A proline at the start of a helix sits in the middle of this site on a PadR family transcriptional regulator from Actinomycetes. A leucine and several glutamines follow it along the helix, with a strand and a polar loop nearby.

Target sequence: MAEPKMTRTTLDVLSVLVKQDQELYGLKIAQATGVLTGTIYPILARLEKAGWVTSEWESGEEPDSRGPRRRFYRLTPNGLQRAQSALQRAASRQAAAPGRPGAAGPSIGFGA

Starting binder, a nanobody: QWQLVESGGGLVQAGGSLRLSCTASGFTSGIRMIGWYRQTAGNEREWVAFIGSRGTTYYADSVKGRFTISRDNAKNTVYLQMNSLKPEDTAVYYCAAFAYEGGVLSLYWGQGTPVTVSS

A model of the two together, with the target as the first chain:
Amino acid sequence: MAEPKMTRTTLDVLSVLVKQDQELYGLKIAQATGVLTGTIYPILARLEKAGWVTSEWESGEEPDSRGPRRRFYRLTPNGLQRAQSALQRAASRQAAAPGRPGAAGPSIGFGA
Amino acid sequence: QWQLVESGGGLVQAGGSLRLSCTASGFTSGIRMIGWYRQTAGNEREWVAFIGSRGTTYYADSVKGRFTISRDNAKNTVYLQMNSLKPEDTAVYYCAAFAYEGGVLSLYWGQGTPVTVSS
Repeated sequence: MAEPKMTRTTLDVLSVLVKQDQELYGLKIAQATGVLTGTIYPILARLEKAGWVTSEWESGEEPDSRGPRRRFYRLTPNGLQRAQSALQRAASRQAAAPGRPGAAGPSIGFGA
Repeated sequence: QWQLVESGGGLVQAGGSLRLSCTASGFTSGIRMIGWYRQTAGNEREWVAFIGSRGTTYYADSVKGRFTISRDNAKNTVYLQMNSLKPEDTAVYYCAAFAYEGGVLSLYWGQGTPVTVSS
């Protein structure tokens, strides 16, 4: 039941996966987030180990047609629920950061 | 306005079968996934089975091989066929939909339909 660590980059990957109602391959996720593929694949592996993401090789295509098949990733039902909650929590913490108009409480944050 | 309307719950003997239905309406930006959670007294709701917009199905390990989810797009209705029911399947079953509103994904709940499996 361990939740993956919610680094900024992990949240960016989750945001892309939540917004795209389709499976995505890693290069598309990297392009959408602006994050290098060398960072993307370890994040996807951790999400898959946690059960938030599942992956499959491109279906219906023979390897002989285009070289290696692509690996597609998508959120599971558990992952979709967890990702949505994590993104909401991150947005709430950002809204409460010190130095914002209307923000309250002594938090370490932006602008000071 | 959106709605999720469930039906098909009730009392059944162990080993028996039930089919739950959920009709969705008013989700103008589309449904990403729709299916069921269930809840027993004193516990958190747990997901049971879901079907995605492209037909991919997901089942919790506890129900694999016994439950089948299917979709009738013409009726905007999702069915959960529950076979080989066990007393531990006794719960309130909630239709749930992951759907977009204003570009934001949210989880929407039906009213719940009780299922009791007697031994």

All structures and outcomes here are computed predictions, not measurements. Residues are numbered sequentially along each chain, not by an antibody scheme.

At the start, the binder's Met33, Trp47, Phe50 and Tyr58 surround that proline, Pro77. The binding loops CDR1 and CDR2 reach the target's polar loop around Asp21, while CDR3 lies against target Leu80 and Gln81.

Can I order arginine in place of Ile31 and asparagine in place of both Arg32 and Arg54 without losing predicted binding?

Result: No, binding likely drops sharply. In the starting design, Arg32 in CDR1 hydrogen-bonds to the target backbone at Leu17 and Val18 and forms a salt bridge with Asp21, while Arg54 in CDR2 rests against target Gln22. The variant cannot be placed reliably on the target, and no single change can be blamed.

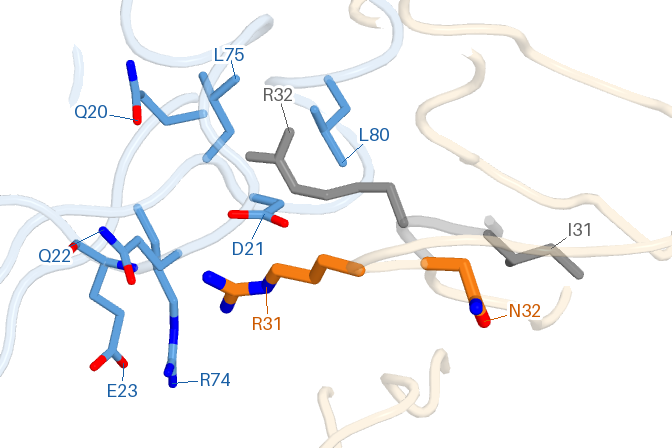
Asparagine in place of Arg32 and arginine in place of Ile31 near target Gln20, Asp21 and Leu80, with old side chains gray, new ones orange and target residues blue. Here and below, any dashes link polar atoms that lie close in one sampled model; the discussion ignores those that don't recur across predictions.

Is complex formation favoured or disfavoured by serine in place of both Met33 and Leu105, histidine in place of Ser53 and tryptophan in place of Thr56?

Result: Disfavoured, in the prediction. The binder sits differently, with His53 and Trp56 against the target's polar loop. The serines give up the contacts that Met33 and Leu105 make with target Leu80, and that lost nonpolar cover may outweigh the gains.

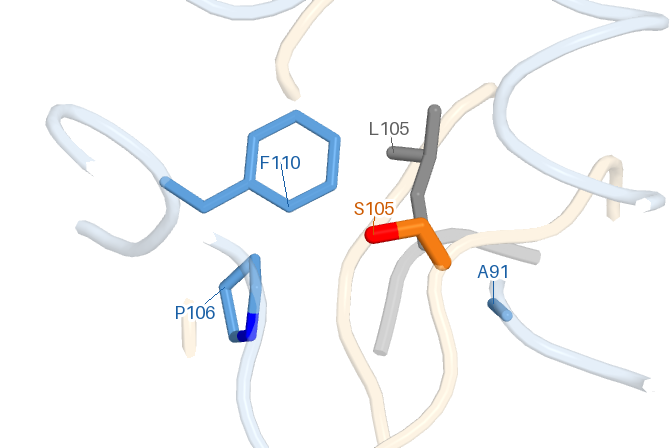
Serine in place of Leu105, with the old binder laid onto the new pose near target Ala91, Pro106 and Phe110.

I only have budget for variants predicted to bind better. Does phenylalanine in place of Tyr100 qualify?

Result: It doesn't; predicted binding is flat. Without its hydroxyl, this CDR3 ring loses a hydrogen bond to the backbone of target Val18 and leans on Lys19 as the binder shifts, apparently an even trade.

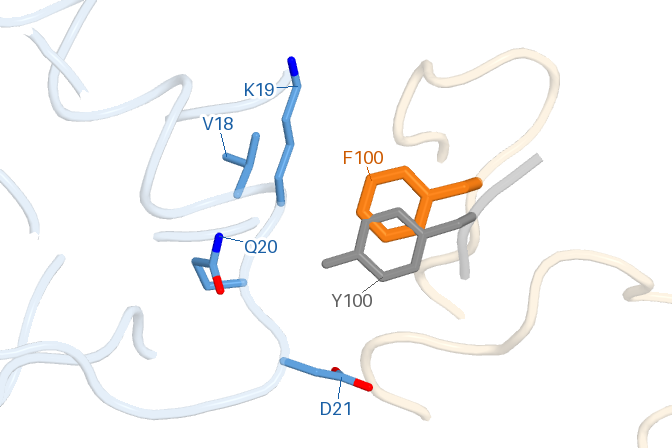
Phenylalanine in place of Tyr100, beside target Val18 and Lys19.

Can I order isoleucine in place of Tyr58 without worrying about predicted binding?

Result: Yes, binding should improve, and this becomes the best design so far. Ile58 in CDR2 keeps the tyrosine's contacts with target Arg74, Thr76 and Pro77 and adds Thr54. The binder shifts: its framework Tyr37 trades a hydrogen bond to target Gln81 for one to Asn78, and its Tyr100 lets go of target Val18. A compact, branched side chain probably fits better against these strands.

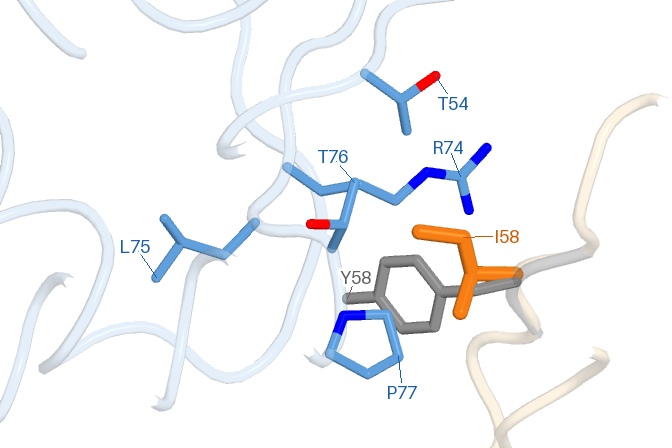
Isoleucine in place of Tyr58, with the old binder laid onto the new pose near target Thr54, Arg74, Thr76 and Pro77.

Does asparagine in place of Val104 favour or disfavour the complex?

Result: Neither; predicted formation is about the same. Val104 in CDR3 only grazes target Gln88 and the asparagine finds no lasting partner, so little is lost or gained.

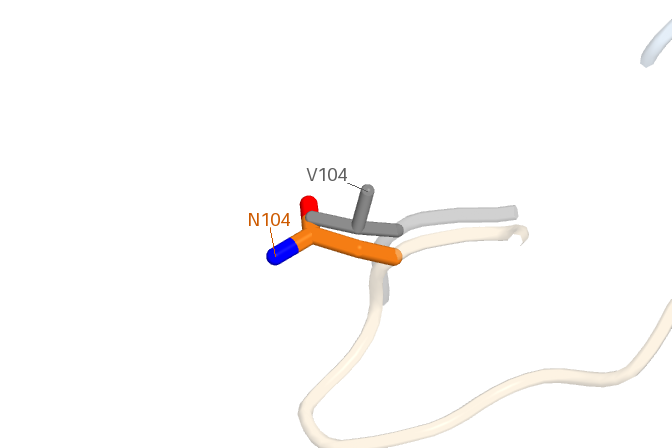
Asparagine in place of Val104, with the old binder laid onto the new pose and no target residue close enough to draw.

If I pay only for predicted gains, does asparagine in place of Ser106 qualify?

Result: It doesn't; computed binding stays level. Neither side chain at this CDR3 position keeps in contact with the target.

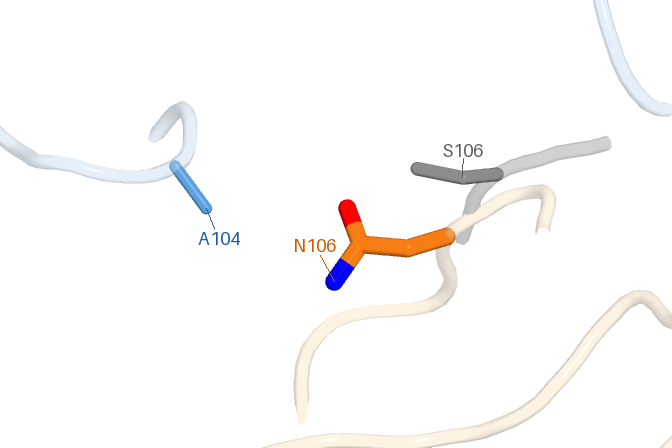
Asparagine in place of Ser106, with target Ala104.

Can I safely order lysine in place of Arg32, leucine in place of Ile58, histidine in place of Phe98 and aspartate in place of Leu105?

Result: No, predicted binding falls steeply, and no dependable pose emerges. In the best design so far, Phe98 and Leu105 both cover target Leu80, a nonpolar surface that probably suits histidine and aspartate poorly. All four changes alter contact residues, however, so their effects cannot be separated.

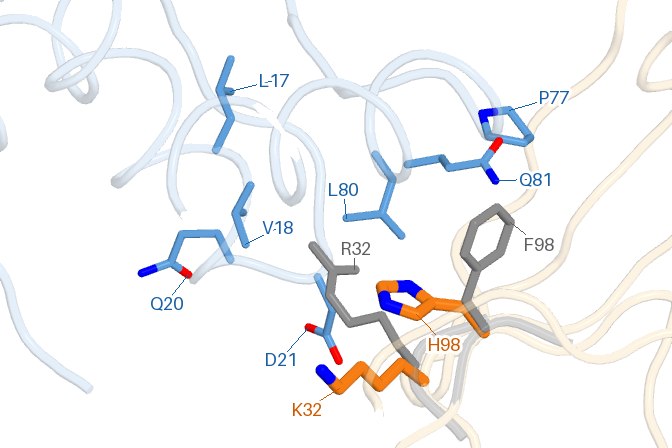
Lysine in place of Arg32 and histidine in place of Phe98, laid onto the earlier pose near target Val18, Asp21, Pro77 and Leu80.

Is complex formation favoured or disfavoured by aspartate in place of Ile58?

Result: Disfavoured, as modelled. Asp58 forms a salt bridge with target Arg74 and still touches Pro77, but loses Thr54 and Thr76. Binder Tyr37 returns to target Gln81. An exposed charge pair seems a poor substitute for the isoleucine's close fit.

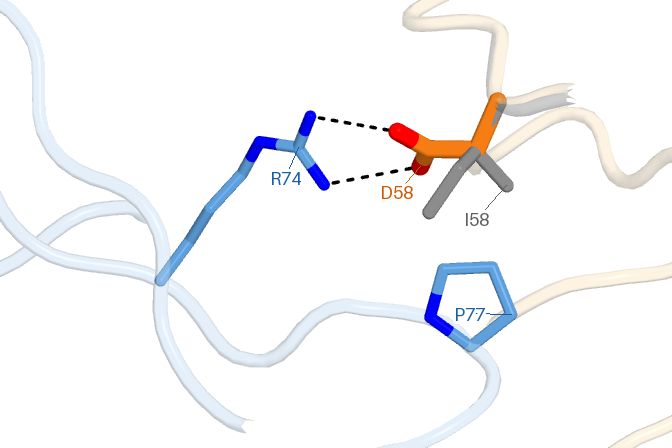
Aspartate in place of Ile58, with the old binder laid onto the new pose near target Arg74 and Pro77.

My budget covers only predicted improvements. Does a variant with phenylalanine in place of Tyr100, asparagine in place of both Val104 and Ser106, and valine in place of Leu107 qualify?

Result: It qualifies; predicted binding goes up, and all four CDR3 changes carry forward. Along the target helix, binder Phe100 meets Gln84, Asn104 hydrogen-bonds to Gln88, and Val107 settles against Gln81, which the leucine only brushes. Binder Asn106 stays free. The first three changes are each neutral alone in earlier designs, so the gain may come from Val107 or from the combination.

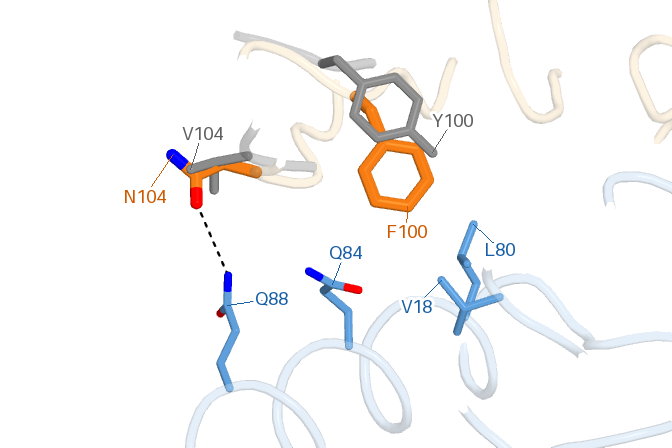
Asparagine in place of Val104 and phenylalanine in place of Tyr100, near target Val18, Gln84 and Gln88.

Can I order tyrosine in place of Phe98, isoleucine in place of Gly103 and phenylalanine in place of Leu105 and expect to keep binding?

Result: No, binding likely drops a long way. Tyr98 adds a hydrogen bond to the backbone of target Pro77, but Phe105 lacks the leucine's contact with target Gln81, and binder Tyr37 leaves Pro77. These modest differences hardly explain so large a loss; crowding or strain in CDR3 is possible.

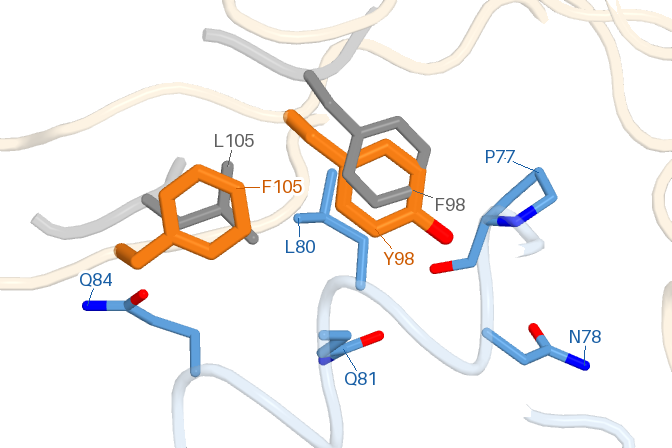
Tyrosine in place of Phe98 and phenylalanine in place of Leu105, against target Pro77, Leu80, Gln81 and Gln84.

Is the complex favoured or disfavoured by aspartate in place of Ile58, leucine in place of Phe100, arginine in place of Gly102 and isoleucine in place of Asn104?

Result: Strongly disfavoured in the prediction, which finds no trustworthy placement. Asp58 is already unfavourable alone. The variant also removes the ring lying on target Gln84 and the amide bonded to Gln88, which may deepen the loss.

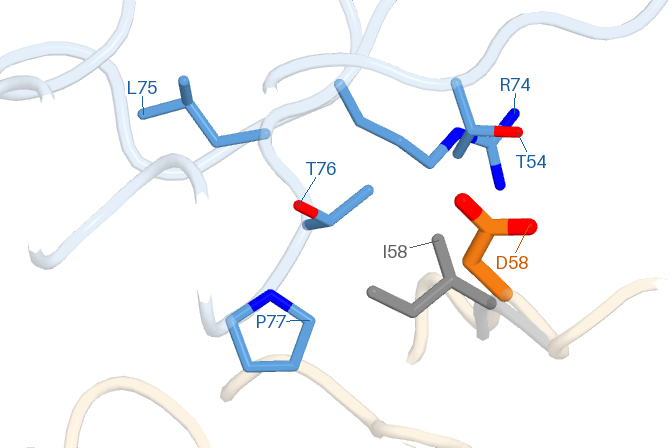
Aspartate in place of Ile58, laid onto the earlier pose near target Thr54, Arg74 and Pro77.

Does arginine in place of Gly102, alone, earn a place in a budget reserved for predicted gains?

Result: It doesn't; modelled binding is flat. Neither residue holds onto the target from this CDR3 position, so the arginine is unlikely to be the main cause of the previous trial's loss.

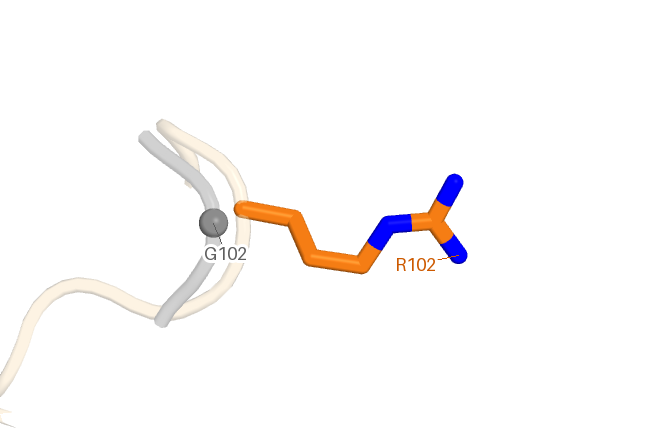
Arginine in place of Gly102, with no target residue close enough to draw.

Can I order isoleucine in place of Thr28, serine in place of Gly30 and aspartate in place of Gly52 without losing predicted binding?

Result: Yes, binding should improve, and all three join the best design so far. Asp52 in CDR2 hydrogen-bonds to target Gln20, where glycine has no side chain to offer. Binder Arg32 also engages Gln20, while it and Ser53 lose contacts with target Asp21. The two changed CDR1 residues stay off the target, so the bonds around Gln20 are the likeliest explanation, though Asp52 is not tested alone.

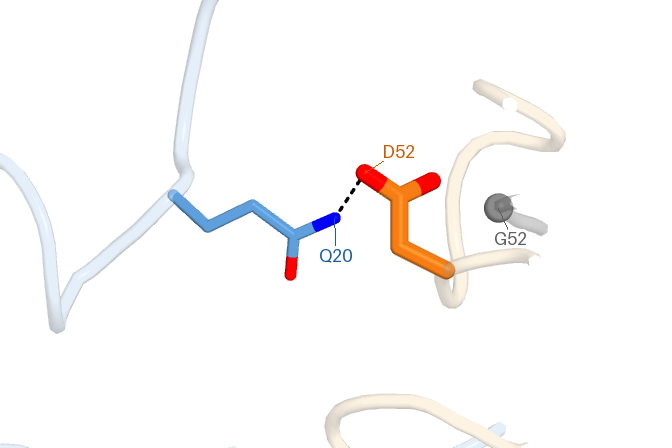
Aspartate in place of Gly52, beside target Gln20.

Is complex formation favoured or disfavoured by tyrosine in place of Leu105?

Result: Disfavoured, by the computation. Tyr105 keeps target Leu80 and reaches Val18 but loses Gln81. As the binder shifts, its Met33 comes off Leu80 and its Arg32 moves from the side chain of target Gln20 to the backbone. The ring may be too bulky for a spot that leucine fills well.

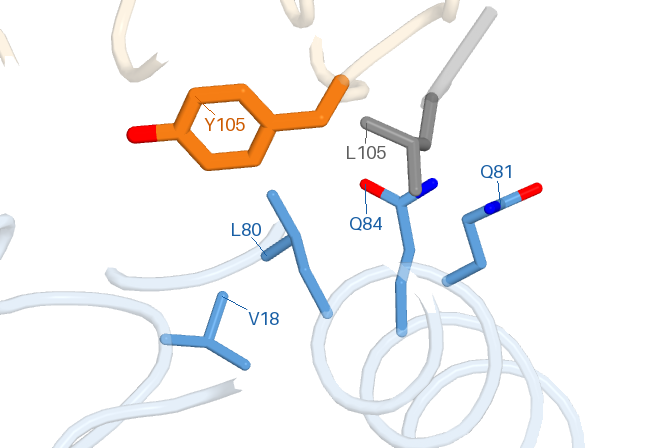
Tyrosine in place of Leu105, among target Val18, Leu80, Gln81 and Gln84.

I can fund only predicted improvements. Does a variant with phenylalanine in place of both Ser30 and Ile31, and tyrosine in place of both Met33 and Phe100, qualify?

Result: It doesn't; predicted binding goes far down. The binder takes a different pose, in which Tyr33 touches target Leu80 but lacks the methionine's contact with Pro77. Binder Tyr100 hydrogen-bonds to the backbone of target Val18 and leaves Gln84. Binder positions 30 and 31 make no lasting contact before or after, but three new rings could distort CDR1.

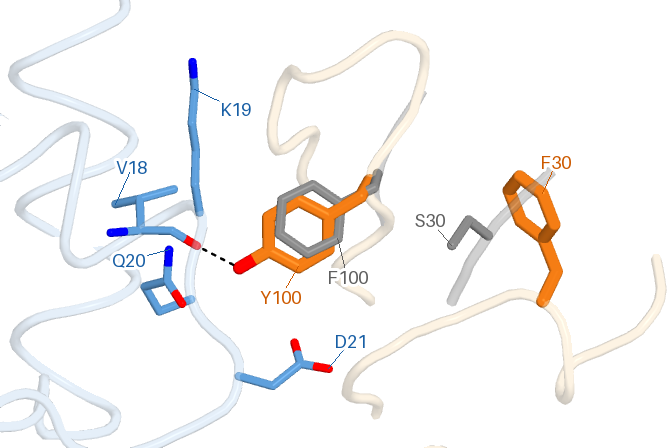
Tyrosine in place of Phe100 and phenylalanine in place of Ser30, with the old binder laid onto the new pose near target Val18 to Asp21.

Is it safe to order proline in place of Ala99, leucine in place of Phe100 and isoleucine in place of Asn104?

Result: No, binding is expected to fall sharply. Leu100 lies on target Lys19 instead of Val18 and Gln84, and Ile104 cannot keep the hydrogen bond to target Gln88. Binder Asp52, Ile58 and Val107 lose contacts too. Pro99, like the alanine, stays off the target, but its rigid backbone may reshape CDR3.

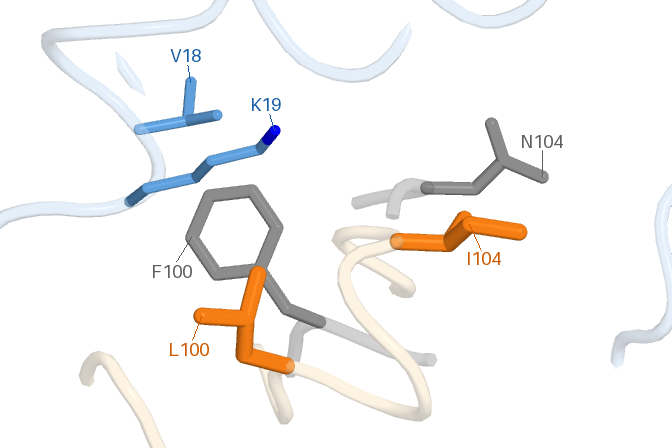
Leucine in place of Phe100 and isoleucine in place of Asn104, with the old binder laid onto the new pose near target Val18 and Lys19.

Does lysine in place of Arg32 favour or disfavour the complex?

Result: It is predicted to disfavour it. Lys32 forms a salt bridge with target Asp21 and bonds to the backbone of Val18 and Gln20, but misses the Leu17 backbone and the Gln20 side chain. Binder Asp52 also loses its bond to Gln20. Charge alone seems insufficient: arginine's broad, flat tip can donate hydrogen bonds over a wider span.

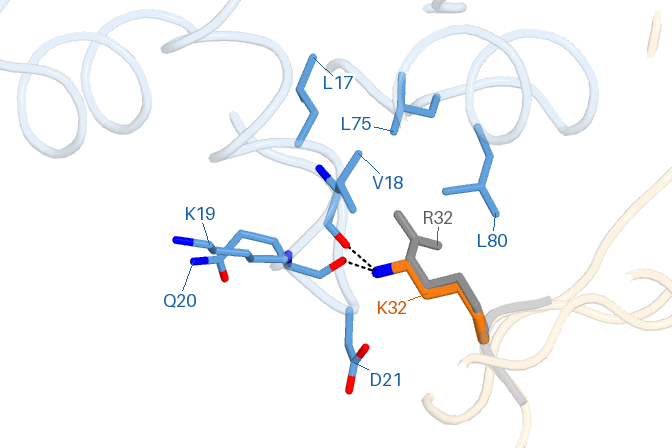
Lysine in place of Arg32, near target Leu17, Val18, Gln20 and Asp21.

With money only for predicted gains, does glycine in place of Ser30 qualify?

Result: It doesn't; predicted binding holds level, so Ser30 stays. Neither residue has a stable target contact, and undoing the earlier change suggests that the serine contributes little.

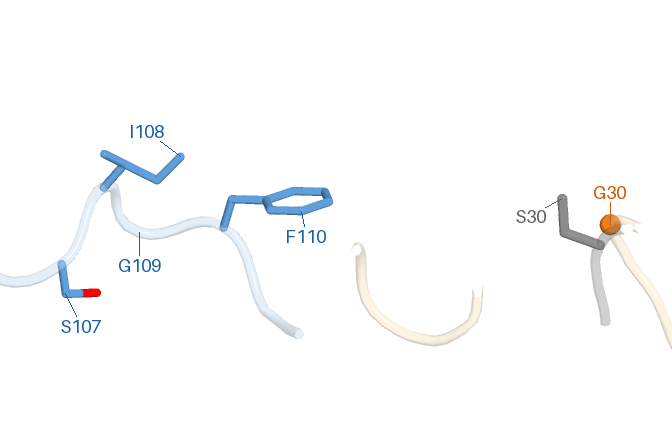
Glycine in place of Ser30, with target Ser107 to Phe110.

Can I order serine in place of Ile31 without worrying about predicted binding?

Result: No, binding likely drops severely, and the binder finds no reliable pose. Contacts do not explain this, since Ile31 has no steady partner on the target. It may support the shape of CDR1 beside Arg32, which would also fit the large losses in variants carrying arginine or phenylalanine here.

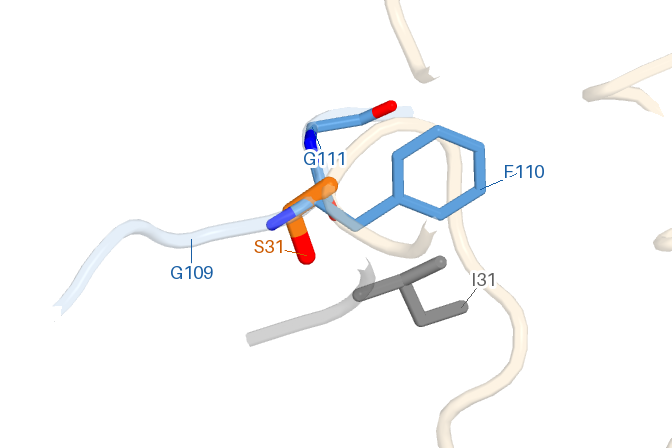
Serine in place of Ile31, laid onto the earlier pose with target Gly109, Phe110 and Gly111.

The best design overall carries Ile28, Ser30, Asp52, Ile58, Phe100, Asn104, Asn106 and Val107. It is predicted to bind far better than the starting nanobody, with a confidently modelled interface.

Final sequence: QWQLVESGGGLVQAGGSLRLSCTASGFISSIRMIGWYRQTAGNEREWVAFIDSRGTTIYADSVKGRFTISRDNAKNTVYLQMNSLKPEDTAVYYCAAFAFEGGNLNVYWGQGTPVTVSS

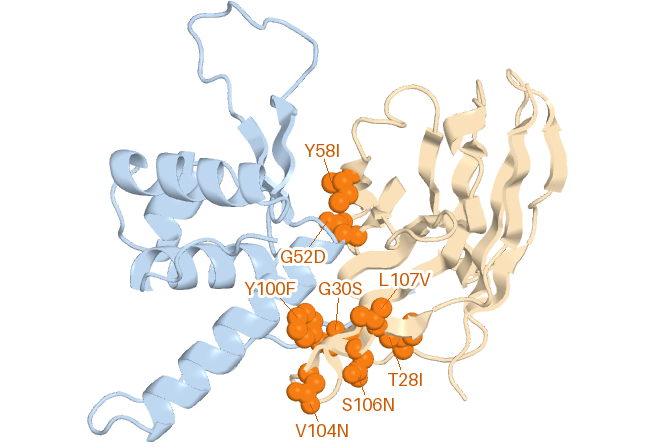
The whole final complex, with the target pale blue, the binder pale orange and side chains that differ from the start as orange spheres.

What does this target want from a binder?

The predictions favour a close-fitting, largely nonpolar cover over target Pro77 and Leu80, supplied by binder Met33, Tyr37, Trp47, Phe50, Phe98 and Leu105. Against the target's strands, binder position 58 does better with isoleucine than with tyrosine or aspartate. At the polar edge, the predictions favour arginine at binder position 32, bonding to the target backbone at Leu17 and Val18 and sharing Gln20 with binder Asp52. Along the helix, binder Phe100, Asn104 and Val107 suit the target's glutamines, though the evidence supports them only as a group.

The predictions argue against trading close packing or hydrogen bonds for a salt bridge, as Asp58 and Lys32 do. Every variant with an aromatic, small polar or charged residue in place of binder Leu105 also fares worse. Binder positions 30, 102 and 106 tolerate the single changes tried, but Ile31 is best kept: a residue with no steady target contact can still matter greatly to predicted binding.